Designing a nanobody against a Pseudoalteromonas META domain protein

The target is a META domain-containing protein from an unclassified Pseudoalteromonas: MRKNLILAMVLITGLTACAAQDQRTADALKFQHWYLTSIDGQAVKTDNTYVGFIDALQLNGHTGCNHFFASSKVEEQRLQVTNLGMTYRVCEGEVQRNESALLSTLKSSPLLQMDKETLTLTGAHTLTFVVGVAPGT

The starting nanobody binder, numbered sequentially along its chain, is: QVQLQESGGGLVQAGGSLRLSCAASGSISSMDLVGWYRQAPGKQRELVAVILDRFTFYADSVKGRFTISRDNAKNTVYLQMDSLRPEDTAVYYCNANLEGRPGLEYWGQGTQVTVSS

Computed backbone of the complex, before any changes:
């Protein structure tokens, strides 16, 4: 009889701990710009490609080519992105490839890994970001 | 410097319509990102809609009911709000981000929208 109670307590405790970690991850993402630094281990030297999160994890960002917006949430340490919209500029070469890698990864429910200053998204591609501070808000 | 002034808020019954205006006193171009945000009592501010040139984006909660538009001759951005619901009750803020650059972001003072059931 106690074995079944212990198993139920472990499952309940585990679910609440996962949700709490997801909420801490969501809180750490908010109100910052995360600037892209690498794609699949290859350095990217643009300072205009970023993902930003605002309240309710609404995304806004820049692909290096276009502005984009979406809804998001963190579930089981994965970023779930929906309702993605993007401006219509056409770019080519390296810029277009970086845009495609960013967007395909965001749409792939990537695994989130982060510390205070870095973010890694692992999905269709492996993307690394560093935190930047938006001036004057 | 840009100053933003919202207008057109008020009281309306559920199912009704309102049109919000955001008039800019400084230079705003079609290449500037302009948006509407709202904050309901006890909630944090959320994005409602944005416009940049011909591009528009809407939050899921308002898609199909709200329309953002721009009149460049009047230096004004509009939010047409149709099929209003009590859940749309909030202070609505206009925001402009000049050239999409951090630190060139300006906010209006807000206009109250109240939707009665």
């Amino acid at each position: 009889m106690r074995k079944n109670l212990i198993l139920a307590m472990v499952l309940i405790t585990g679910l609440t701990a996962c949700a709490a970690q997801d909420q801490r991850t969501a809180d750490a993402l908010k109100f910052q710009h995360w600037y892209l630094t690498s794609i699949d281990g290859q350095a990217v030297k643009t300072d205009n490609t970023y993902v930003g999160f605002i309240d309710a994890l609404q995304l806004n960002g820049h692909t290096g080519c276009n502005h984009f917006f979406a809804s998001s949430k963190v579930e089981e340490q994965r970023l779930q992105v929906t309702n993605l919209g993007m401006t219509y500029r056409v770019c080519e070469g390296e810029v277009q490839r970086n845009e495609s890698a960013l967007l395909s990864t965001l749409k792939s429910s990537p695994l989130l890994q982060m510390d205070k200053e870095t973010l890694t998204l692992t999905g269709a591609h492996t993307l690394t970001f560093v935190v930047g501070v938006a001036p004057g808000t | 410097q840009v100053q933003l002034q919202e207008s057109g808020g008020g009281l309306v019954q559920a199912g009704g319509s309102l049109r919000l205006s955001c008039a800019a006193s400084g230079s705003i171009s079609s290449m500037d990102l302009v948006g509407w945000y709202r904050q309901a009592p006890g909630k944090q501010r959320e994005l409602v809609a944005v416009i940049l040139d011909r591009f528009t984006f809407y939050a899921d909660s308002v898609k199909g009911r709200f329309t953002i538009s721009r009149d460049n001759a009047k230096n004004t951005v509009y939010l047409q709000m149709d099929s209003l619901r009590p859940e749309d009750t909030a202070v609505y803020y206009c925001n402009a981000n000049l050239e999409g650059r951090p630190g060139l972001e300006y906010w209006g003072q807000g206009t109250q929208v109240t939707v009665s059931s």

All structures and binding effects here are computed, not measured.

Q: How do F55L, F57Q, A59S and G100T rate as changes to the binder?

A: Very harmful, most likely, with no reliable pose predicted. In the binder's CDR2, F55 lies against target F69 and the G85 to Y88 loop, while F57 covers target F69, A70, N83 and G85. Binder A59 and G100 only graze the target, so losing the two flat rings is the likeliest cause.

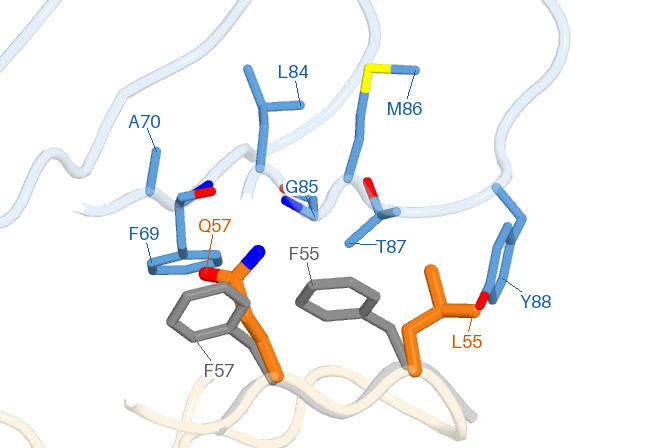
F55L and F57Q overlaid on the parent pose near target F69, A70 and L84 to Y88, with old side chains gray, new ones orange and target residues blue. Each close-up shows one of several predicted models, with close polar atoms joined by dashes; only those that persist from model to model count as bonds in the text.

Q: Do F55V and F57D cost us anything in binding?

A: Yes, a great deal of predicted binding is lost, and the binder cannot be placed with confidence. Valine has less reach than the ring it replaces, and aspartate would put a charge against target F69. Either could spoil this patch.

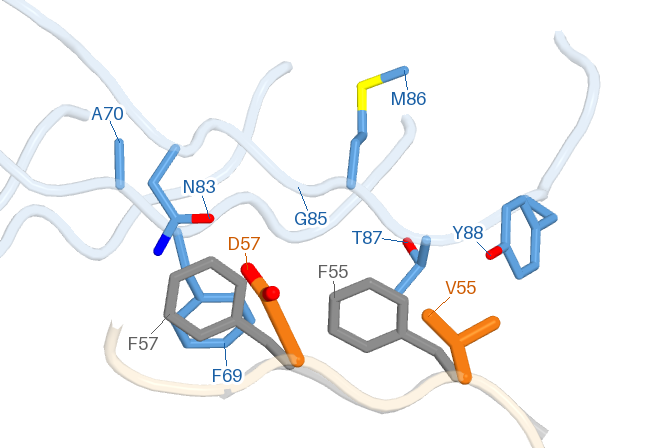
F55V and F57D overlaid on the parent pose near target F69, A70, N83 and G85 to Y88.

Q: Do F55I and E105D reduce the binder's affinity?

A: Yes, predicted affinity falls sharply, and no dependable pose emerges. Binder E105, in CDR3, has no lasting target contact, so suspicion falls on F55I. Isoleucine is hydrophobic too, which suggests that the target loop also needs the breadth of a ring.

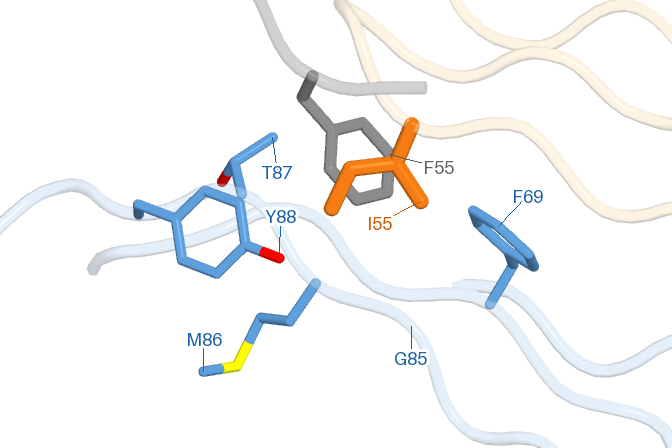
F55I beside target F69 and G85 to Y88.

Q: Would L33I, L52G and P102I make the binder bind differently from the parent sequence?

A: Yes, far more weakly in the prediction, with the pose uncertain. In the parent, L33 in CDR1 touches target F69, L52 in CDR2 meets target T87, and P102 in CDR3 rests on target P135. Both CDR2 rings remain, so these smaller contacts, or the loop shapes behind them, seem to matter too.

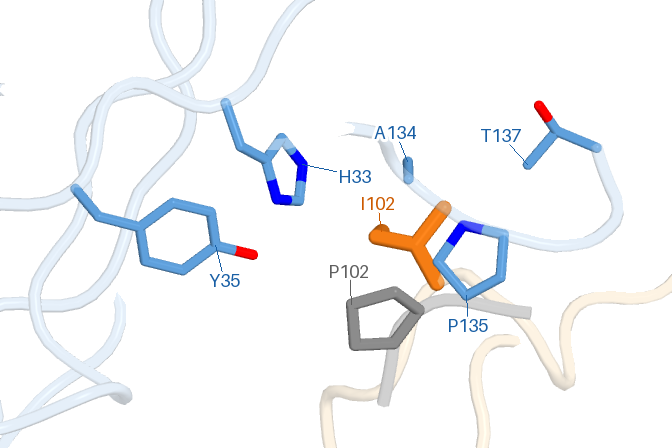
P102I overlaid on the parent pose near target H33, Y35, A134 and P135.

Q: Are F57P, A59V and P102A harmful or helpful to the complex?

A: Strongly harmful, by prediction, leaving no trustworthy pose. Proline at binder position 57 removes the ring over target F69 and A70, and may bend the backbone beside Y58, which hydrogen bonds to target N83. The other replacements add bulk near target Q58 and free up CDR3, so the blame may be shared.

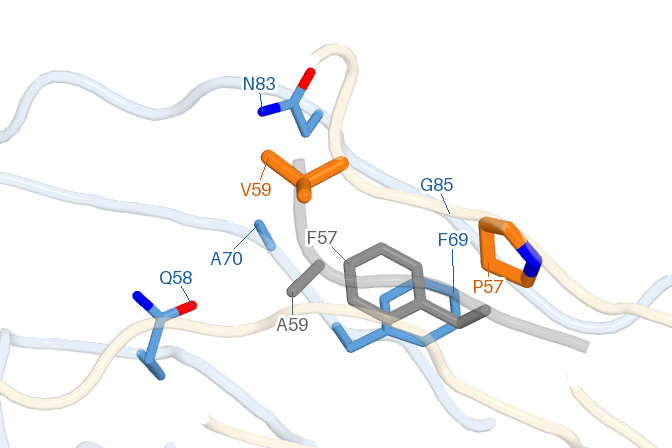
F57P and A59V beside target Q58, F69, A70, N83 and G85.

Q: How should we rate F57I and G103F?

A: Very harmful, most likely, as the modelled binder finds no settled position. Isoleucine probably cannot cover target F69, A70, N83 and G85 as F57 does. Binder G103, in CDR3, only brushes target P135 and G136, and this pairing cannot tell us what a ring there does alone.

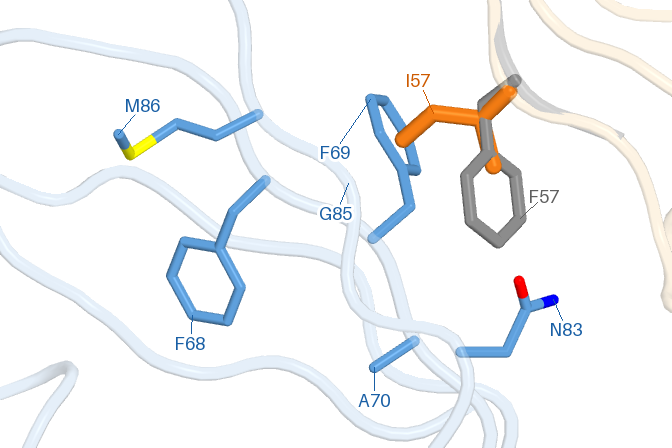
F57I overlaid on the parent pose near target F69, A70, N83 and G85.

Q: Is there a binding cost to V50M, F57I and G100L?

A: Yes, a large predicted loss, again without a reliable pose. Binder V50 and F57 both press on target F69, so lengthening one and reshaping the other may upset the fit around it. G100L also adds bulk where CDR3 skims target Y50 and H67.

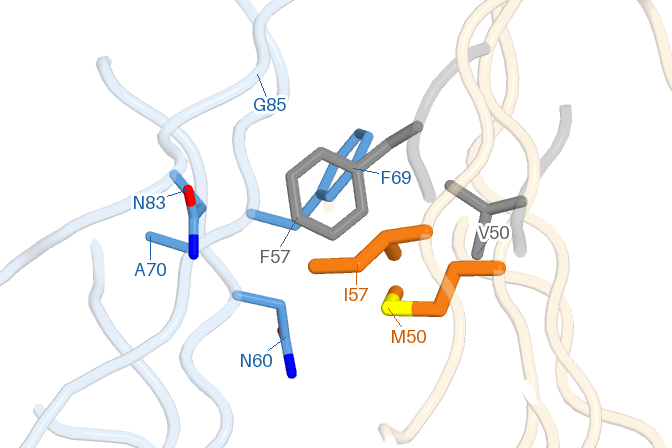
F57I and V50M beside target N60, F69, A70, N83 and G85.

Q: Do L33W, F57Y and Y58F lower affinity for the target?

A: Yes, computed affinity drops steeply and the pose is unresolved. Binder Y58 bonds to target N83 through its backbone, which phenylalanine could also do. Crowding around target F69, from the bulky W33 or the added hydroxyl of Y57, seems a likelier explanation.

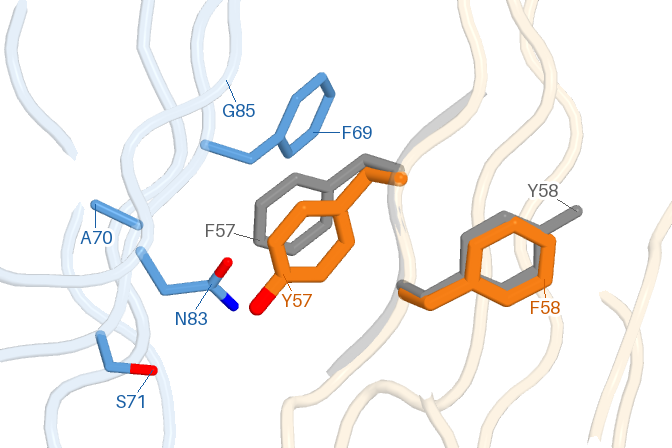
F57Y and Y58F overlaid on the parent pose near target F69, A70, S71, N83 and G85.

Q: Would L52I, Y58W, A59S and E105H change how the parent sequence binds?

A: Yes, it is expected to bind far more weakly, with no convincing pose. Binder L52 changes branching against target T87, and Y58 grows beside its backbone bond to target N83. A59 and E105 make little or no contact. The old contacts do not point to a culprit.

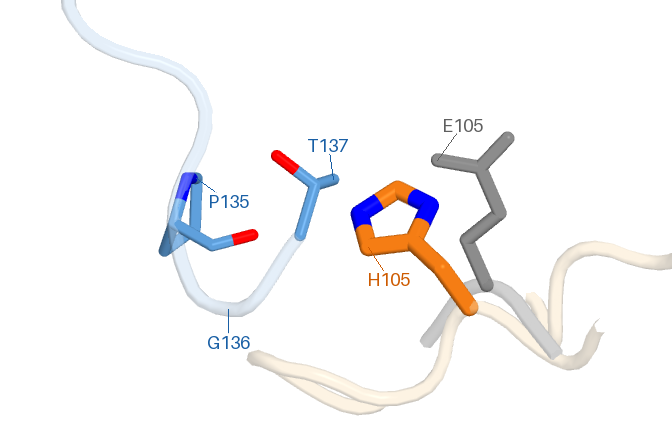
E105H overlaid on the parent pose near target P135, G136 and T137.

Q: Do R54S, F55Y, F57W and G100R help or harm the complex?

A: They are predicted to help, and this becomes the parent sequence. Binder W57 keeps contact with target F69, A70 and N83 and adds a hydrogen bond to the N83 backbone, something tryptophan's ring NH can offer and phenylalanine's ring cannot. Binder Y55 bonds to the target M86 backbone but gives up G85 and Y88.

Binder R100 bonds to target H67, while position 54 makes no steady contact before or after. The pose also shifts, and binder framework residue R45 gains a salt bridge to target D55. No single replacement can claim the gain.

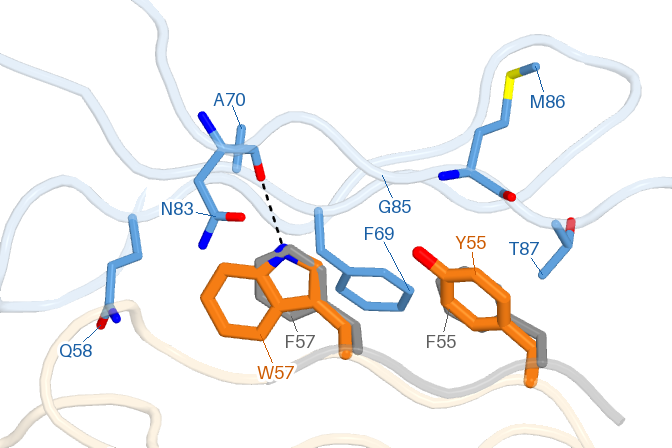
F55Y and F57W beside target F69, A70, N83 and G85 to T87.

Q: What rating do Y55F and G103F earn?

A: Beneficial, most likely, and both carry forward. Binder F55 loses the bond to the target M86 backbone but regains target G85 and Y88, suggesting that broad packing suits this loop better. Binder position 103 has no steady contact before or after, though it may still contribute. G103F also appeared in the sixth step, so that loss may owe more to F57I.

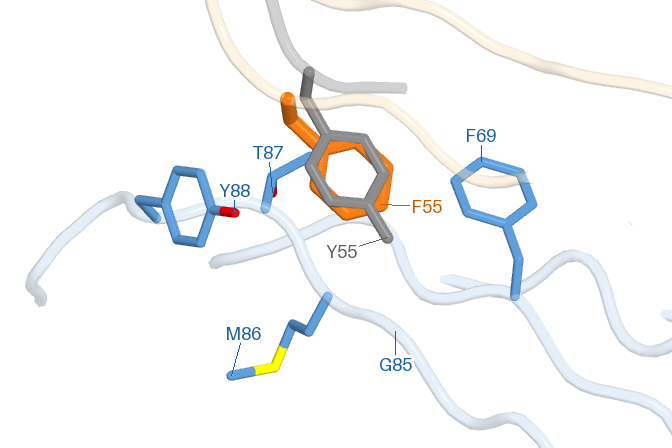
Y55F beside target F69 and G85 to Y88.

Q: Do V34M, E99K and R100G cost any binding?

A: No, predicted binding improves, and this is the new parent sequence. In the binder's CDR3, E99 loses a hydrogen bond to target H67, and R100 has already lost its own. None of the new residues, including M34 in CDR1, holds a steady target contact.

Elsewhere, binder L47 gains contact with target F69 and P102 with target H62, while L52 leaves target H67. The benefit may be indirect, perhaps from the loops settling differently.

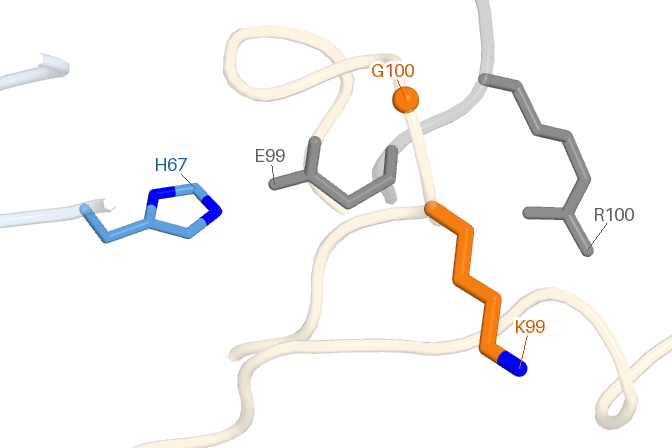
E99K and R100G beside target H67.

Q: Do L33F, F55L and P102L reduce affinity?

A: Yes, modelled affinity decreases greatly. Binder F33 keeps target F69 and adds H67, which binder D32 now touches too, and L102 adds target N48 and Y50 to its H62 contact. But binder L55 holds only target M86, losing F69, G85, T87 and Y88. New contacts elsewhere apparently do not make up for the missing ring.

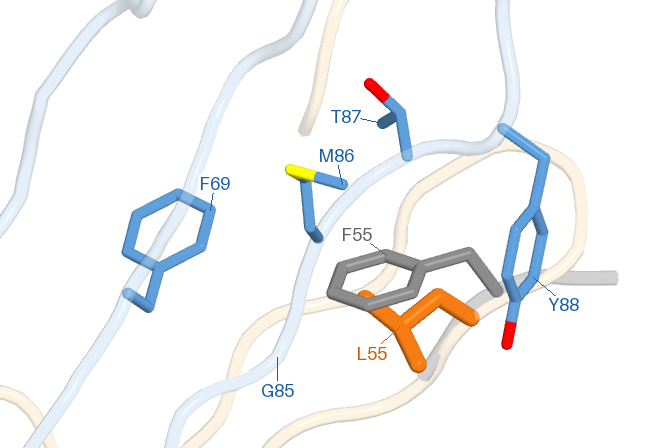
F55L beside target F69 and G85 to Y88.

Q: Would V50R and F103L bind any differently from the parent sequence?

A: Yes, more weakly, according to the prediction. In the current parent, binder F103 nestles among target H33, Y35, Y50, A134 and P135, whereas leucine reaches only Y50 and P135. Binder R50 still touches target F69 but brings a charge to it, and binder L47 moves off F69 toward target I54 and N60. Either replacement could account for the loss.

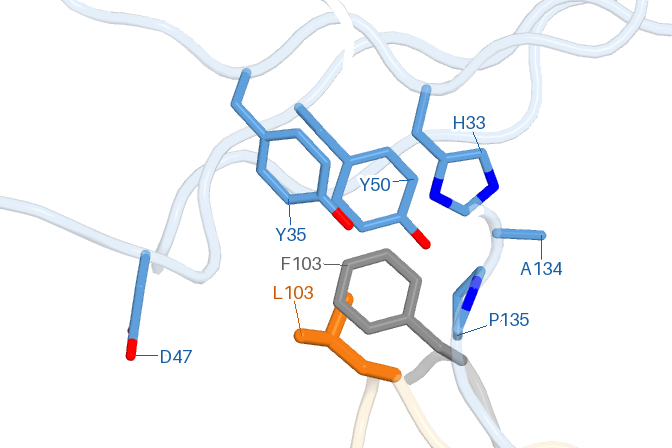
F103L beside target H33, Y35, Y50, A134 and P135.

Q: Are L33T, W57F and P102I helpful or harmful?

A: Very harmful in the prediction, which gives no secure pose. The binder loses the W57 side chain at target N83, shortens L33 against target F69 and replaces the rigid P102 at target H62. The starting design docks with F57, so that reversal is probably not the whole story.

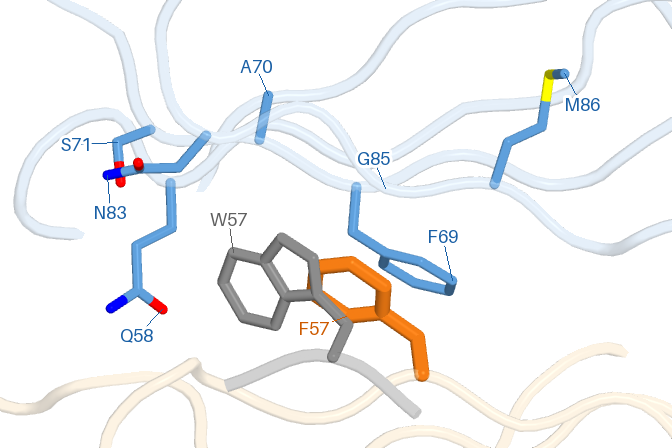
W57F beside target F69, A70, N83 and G85.

Q: How do L33Q, S54G, W57F and F103G rate?

A: Very harmful, most likely, with no credible pose. Binder Q33 brings a polar group to target F69, F57 lacks tryptophan's hydrogen bond donor, and G103 has no side chain for the patch around target Y35 and P135. Binder S54 only grazes target Y88, so the other three seem more likely to matter.

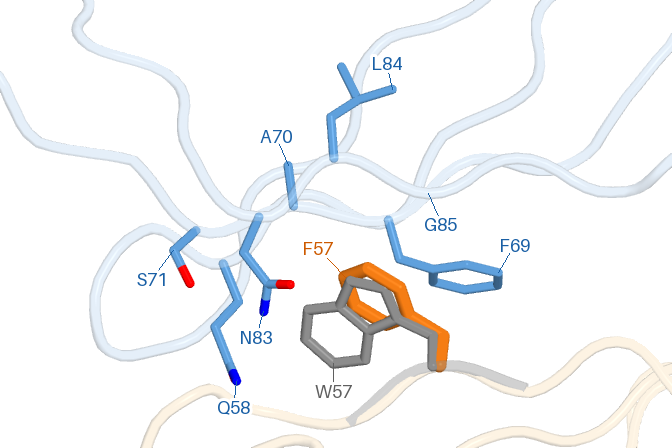
W57F overlaid on the parent pose near target F69, A70 and N83 to G85.

The best design comes from the twelfth step and carries V34M, R54S, F57W, E99K and G103F. It has a confident modelled interface and is predicted to bind far better than the start: QVQLQESGGGLVQAGGSLRLSCAASGSISSMDLMGWYRQAPGKQRELVAVILDSFTWYADSVKGRFTISRDNAKNTVYLQMDSLRPEDTAVYYCNANLKGRPFLEYWGQGTQVTVSS

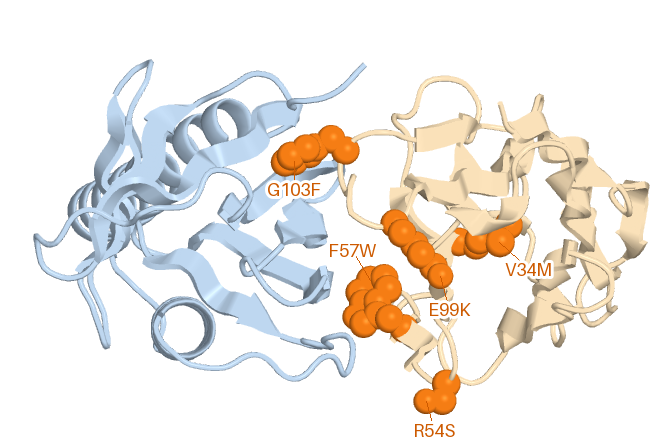
The final complex, with the target pale blue, the binder pale orange and side chains that differ from the start as orange spheres.

The predictions favor a hydrophobic surround for target F69, made of binder L33, L47, V50, F55 and W57. Binder position 55 seems to need an aromatic ring, preferably phenylalanine, across the target's G85 to Y88 loop, with L52 alongside at target T87. Position 57 does best with tryptophan, which combines packing with a bond to the target N83 backbone. That asparagine also bonds to the binder's Y58 backbone and polar D60 and K63.

In CDR3, the predictions favor P102 at target H62 and the F103 ring against target H33, Y35, Y50, A134 and P135. The binder's framework adds hydrogen bonds from Y37, Q44 and L47 to target N60, D55 and Q58, respectively, the last two through backbone atoms.

They argue against non-aromatic residues at binder positions 55 and 57, charge against target F69, and replacing binder L33 or P102. Every variant with one of these changes fares worse, though each also carries other replacements, so the individual effects remain inferences.